Shaping a minibinder against a PIG-L family deacetylase

A cysteine, next in the chain to a histidine and a proline, marks the binding site on this PIG-L family deacetylase from Hyphomicrobiales. The site also offers loops with exposed backbone groups, a tryptophan, a phenylalanine and several aspartates. The binder is a 92-residue protein with three helices.

Target sequence: MKVSEYLKVTKALPIISREALTEGAPFLILSPHPDDETLGLGGLIAQACQAGQKVHVVVLTDGAGSHPRSVQYPPERLVDLRKAEVRAAGEILGLHPAFVRHLDLPDTQAPLEGPQFDAAVRAVSDLLQETGAKALFVTWDRDPHCDHQAAAAIAKAAGVANPAVRLWAYPIWGWHLDQDDDVPGFPRGHRLDIAGERDLKHRAIAAHASQMSTLIEDDPTGFRFTEETLAPFLGEHEYVYEVSR

Starting binder sequence: GPPLSPEEEERQARLEEELLALMKQRKAARAALLEAEEAGGDVSEEEDAARRRRVTALQQQMNAVTDALGYSEAAQLLTYYILKKKIKRRHQ

All structures and outcomes here come from computer predictions of the complex, and none is measured. Each round makes one or two substitutions in the template, meaning the best design so far, and is compared with it. Substitutions always refer to the binder.

Round 1. S72M is predicted to be deleterious. In the loop between binder helices 2 and 3, serine rests against target S66 and P68. The longer methionine meets target A64, G65, P68 and P75, and the binder docks differently. The change of pose suggests that methionine is not readily accommodated in the original arrangement. The template keeps S72.

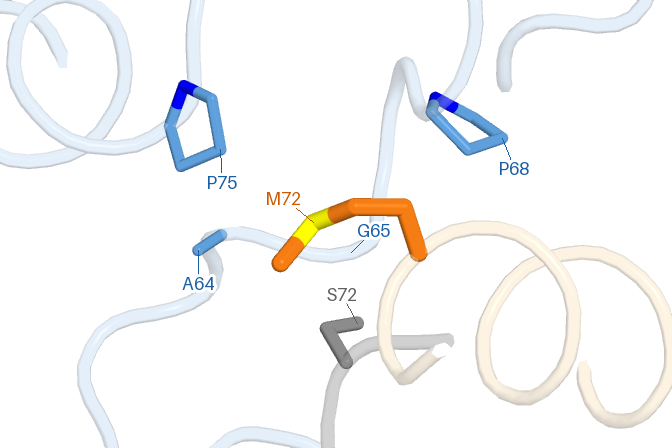
S72M near target A64, G65, P68 and P75, with the old binder laid onto the new pose, the old side chain gray, the new one orange and target residues blue. Here and below, any dashes link polar atoms that lie close in one sampled model; the description keeps to bonds found in a majority of the models.

Round 2. A74S, in the same loop, is predicted to be beneficial. Alanine only grazes target H145 and F223, whereas serine sits against target S66 and hydrogen bonds to its backbone and to target D107. Nearby, binder S72 and E73 gain hydrogen bonds to target G65 and T108, although binder R52 loses one to target L112. The added hydroxyl plausibly helps seat this template's loop among polar groups at little cost in bulk. A74S is carried forward.

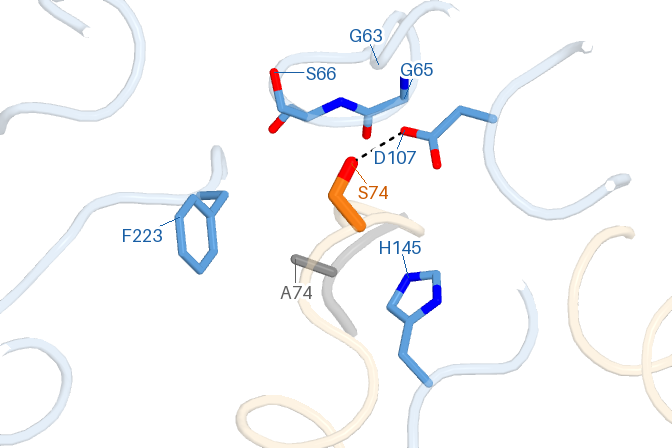
A74S with target S66, D107, H145 and F223.

Round 3. Together, R26F and A75F are predicted to be strongly deleterious. In the template, R26 on helix 1 lies against target C146 and hydrogen bonds to target Q149, while binder loop residue A75 touches target F223. With both phenylalanines, the binder cannot be placed reliably, so there are no new contacts to interpret and neither substitution can be blamed alone. Both are dropped.

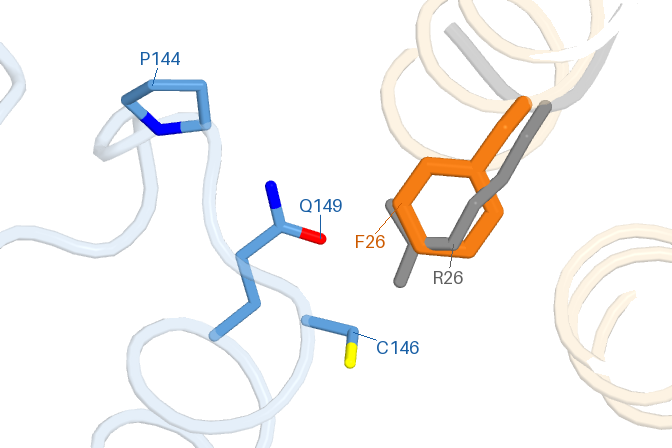
R26F with target P144, C146 and Q149.

Round 4. For R26L alone, the predicted effect is strongly deleterious. Leucine gives up arginine's contacts with target C146 and Q149 and finds no lasting partner. Binder R30 shifts its hydrogen bond from the backbone of target D141 to that of P144, and binder L69 and S74 lose bonds to target R69 and D107. A reasonable inference is that a purely hydrophobic side chain suits this polar spot poorly and unsettles the wider interface. R26 stays.

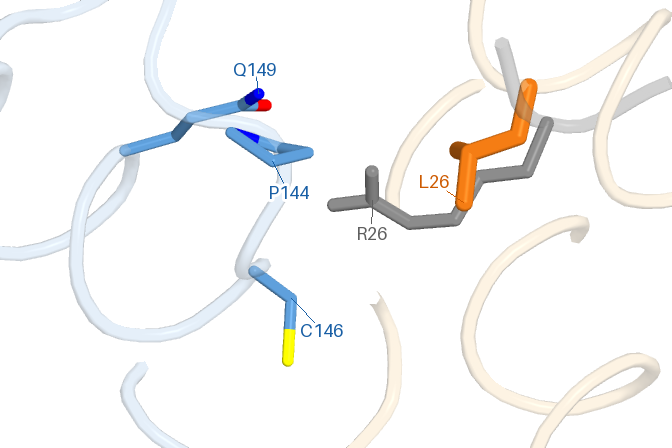
R26L with target P144, C146 and Q149.

Round 5. The pair R30Y and L77P is predicted to be strongly beneficial. On helix 1, tyrosine keeps arginine's hydrogen bond to the target D141 backbone and its contact with Q149, and adds packing against D141. Early in helix 3, where proline's constrained backbone is often tolerated, position 77 goes from touching target P144, W173 and H176 to touching P144 and H145. Binder E37 gains a salt bridge to target K156 and binder R52 regains its bond to target L112, while binder Y81 loses one to target H176. A closer overall fit may explain the gain, but the credit belongs to the pair, and both enter the template.

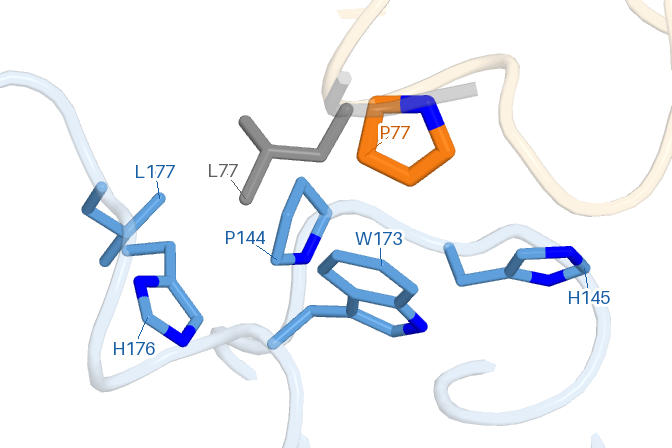
L77P with target P144, H145, W173 and H176.

Round 6. Combining E73K with Y81L is predicted to be beneficial. In the loop, lysine preserves the backbone pairing with target G65 and the packing against G65 and T108, trading a hydrogen bond to T108 for one from its own backbone to target H145. On helix 3, leucine still touches target D178 but lacks tyrosine's bond to that backbone and its contact with target L177. Binder K27 and K84 gain salt bridges to target D178 and D180, and binder Y80 settles against D178. Better pairing with this acidic stretch may contribute, though neither substitution is isolated. Both are carried forward.

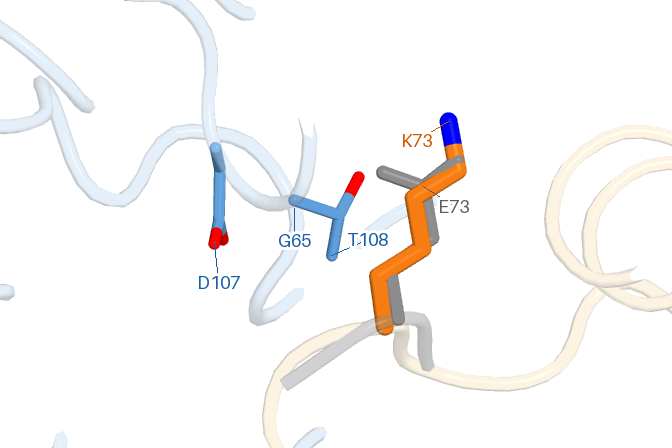
E73K with target G65, D107 and T108.

Round 7. A49K, on helix 2, is predicted to be neutral. Like alanine, lysine hardly reaches target E113, and it is binder R53 that gains a salt bridge there. Placing a positive charge near an acid does not ensure that the two pair up. The template is unchanged.

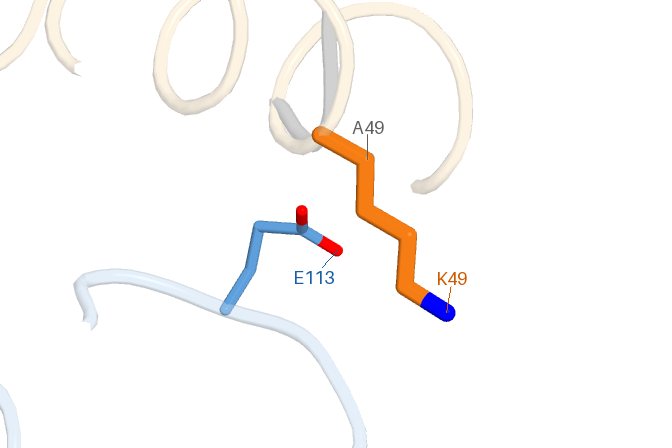
A49K with target E113.

Round 8. The prediction for E38D is neutral. Both acids form a salt bridge from helix 1 to target R142, so the long, flexible arginine can apparently accommodate a partner that is one carbon shorter. E38 remains.

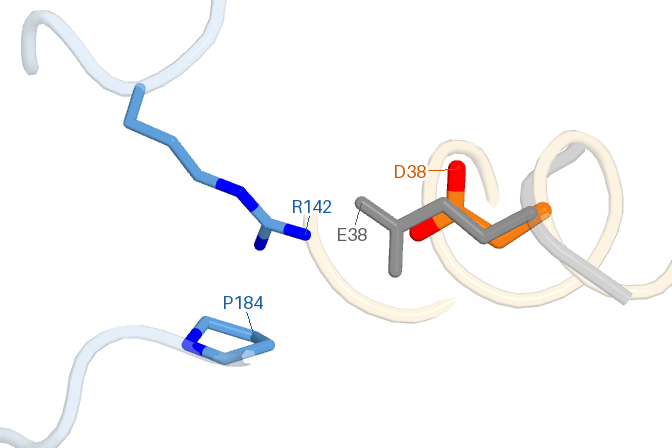
E38D with target R142 and P184.

Round 9. P77L with L78F, both on helix 3, is predicted to be neutral. Leucine at 77 keeps target P144 but exchanges H145 and W173 for H176, and phenylalanine at 78 adds target H176 to that position's contacts with W173 and T229. Binder Q76 picks up target H145 and C146, while links to target S66 and D178 are lost elsewhere. Gains and losses may cancel, and proline appears dispensable in this combination. Neither substitution is kept.

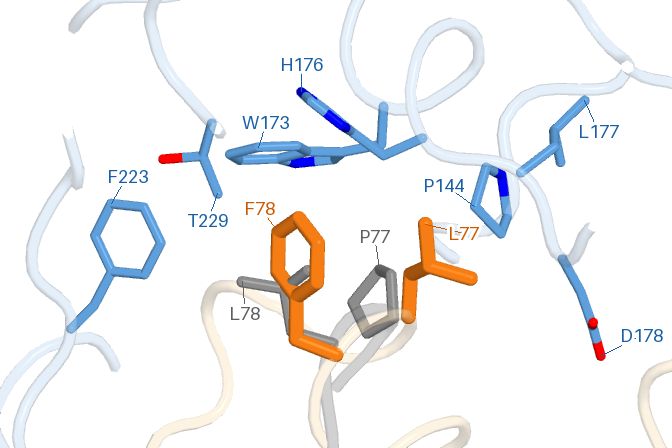
P77L and L78F with target P144, W173, H176 and T229.

Round 10. The loop substitutions S72Y and K73T are predicted to be neutral. Tyrosine replaces serine's hydrogen bonds to the target G65 and S66 backbone with broader packing across S66, P68, G222 and F223. Threonine retains lysine's backbone bonds to target G65 and H145 and adds hydrogen bonds to G65 and D107, while binder S74 loses its bond to target S66. Bulk is thus tolerable at 72 in this setting, and position 73 seems to work largely through its backbone. The template stays as it is.

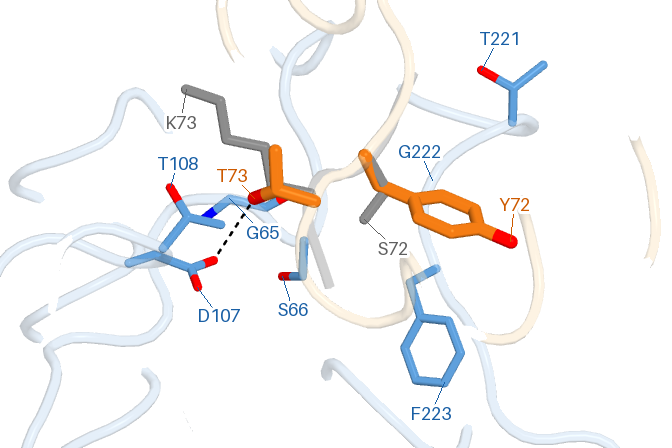
S72Y and K73T with target G65, S66, D107, T108 and F223.

Round 11. Reversing a charge on helix 2 with R53E is predicted to be neutral. Arginine lies against target E113, and glutamate puts a like charge close to it. Repulsion might be expected, but perhaps water screens the charges or the side chains have room to turn apart. R53 is retained.

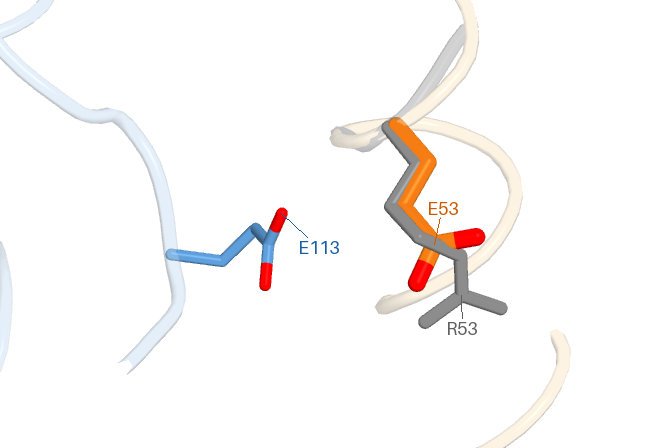
R53E with target E113.

Round 12. For R52H with L78R, the predicted effect is neutral. On helix 2, histidine still contacts target L112 and E113 but lacks arginine's hydrogen bond to the L112 backbone. On helix 3, the new arginine keeps leucine's contact with target W173 and loses T229. The surviving packing may suffice, since arginine can also lie along an aromatic ring. Neither substitution is adopted.

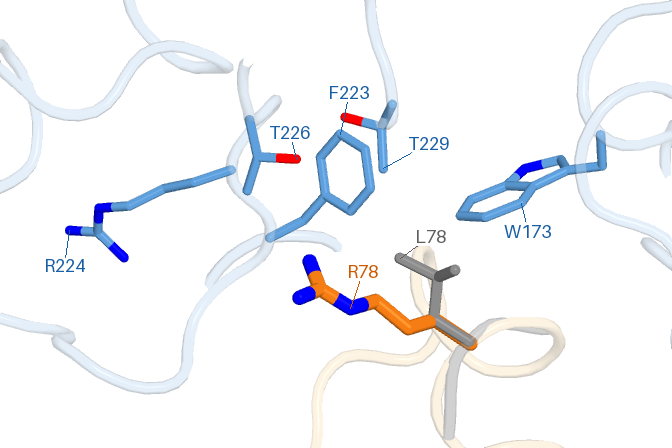
L78R with target W173, F223 and T229.

Round 13. E37D together with S74A is predicted to be neutral. The shorter acid on helix 1 loses the salt bridge to target K156. Alanine still touches target S66 and F223 but has no hydroxyl to bond with the S66 backbone. The contacts do not fully explain the contrast with round 2, although binder S74 already lacks its bond to target D107 in this template and may have less to lose. E37 and S74 stay.

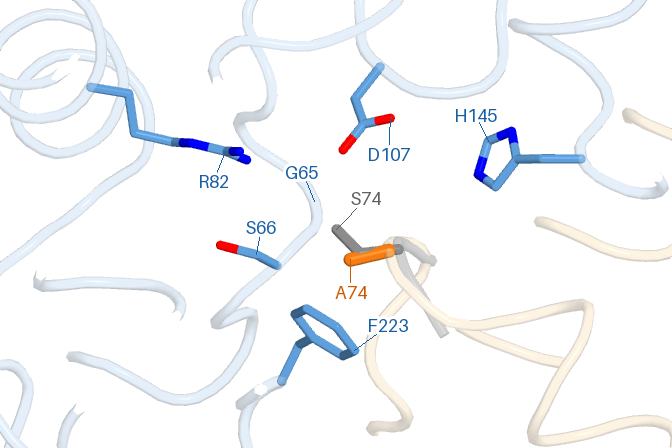
S74A with target S66, D107, H145 and F223.

Round 14. R11E and L81K are jointly predicted to be neutral. Position 11, on helix 1, has no consistent target partner with either residue. Lysine at 81 keeps leucine's packing against target D178 and adds a hydrogen bond to the target H176 backbone. That gain may be offset as binder K27 loses its salt bridge to target D178 and binder S74 its bond to target S66. The template does not change.

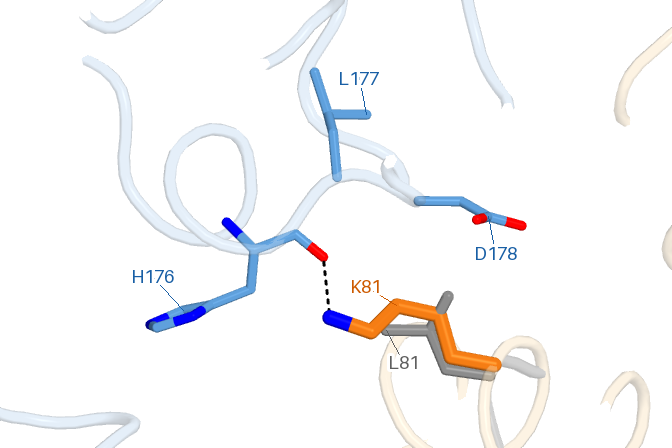
L81K with target H176, L177 and D178.

Round 15. R26H with Q61E is predicted to be neutral. Position 61, on helix 2, makes no stable contact before or after. Histidine at 26 only brushes target C146 and Q149, without arginine's hydrogen bond. Set beside round 4, this suggests that the bond itself is dispensable and that polarity may matter more, although histidine is not tested alone. Neither substitution is kept.

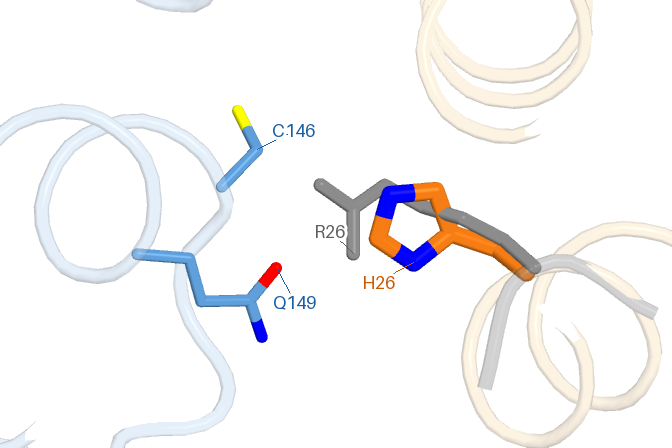
R26H with target C146 and Q149.

The best design overall is the template from round 6, carrying R30Y, E73K, A74S, L77P and Y81L. Its interface is modelled with confidence, and its predicted binding is far better than that of the start.

Final binder sequence: GPPLSPEEEERQARLEEELLALMKQRKAAYAALLEAEEAGGDVSEEEDAARRRRVTALQQQMNAVTDALGYSKSAQPLTYLILKKKIKRRHQ

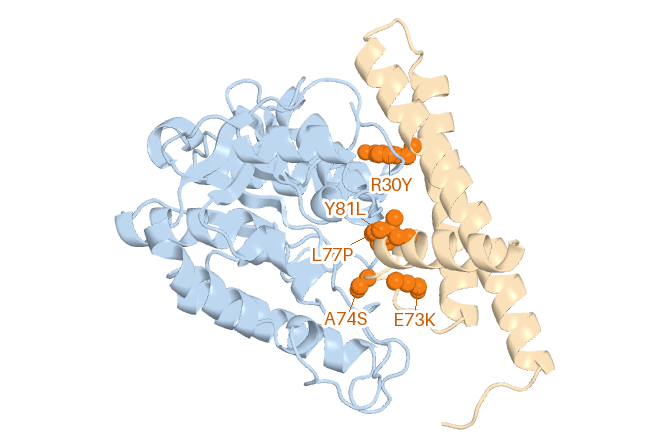
The whole final complex, with the target pale blue, the binder pale orange and side chains that differ from the start as orange spheres.

On binder helix 1, the predictions favor a polar residue at 26, arginine or possibly histidine, facing target C146 and Q149. They also favor tyrosine at 30 against target D141, as part of a pair with proline at 77. Binder L34 packs beside target D141 and R142, and either acid at 38 pairs with R142. Helix 2 meets target L112, C146 and T108 through positions 52, 55, 59 and 63, while charge changes near target E113 bring no predicted benefit.

In the binder loop, the favored design pairs the backbone of K73 with target G65 and places small polar residues on either side, although alternatives are tolerated. Helix 3 supplies nonpolar surface at 77 and 78 for target P144 and W173, and at 81 for target D178, while lysines at binder positions 27 and 84 complement target D178, D180 and D181. The predictions argue against leucine at 26, paired phenylalanines at 26 and 75, and, at least in the starting loop, methionine at 72.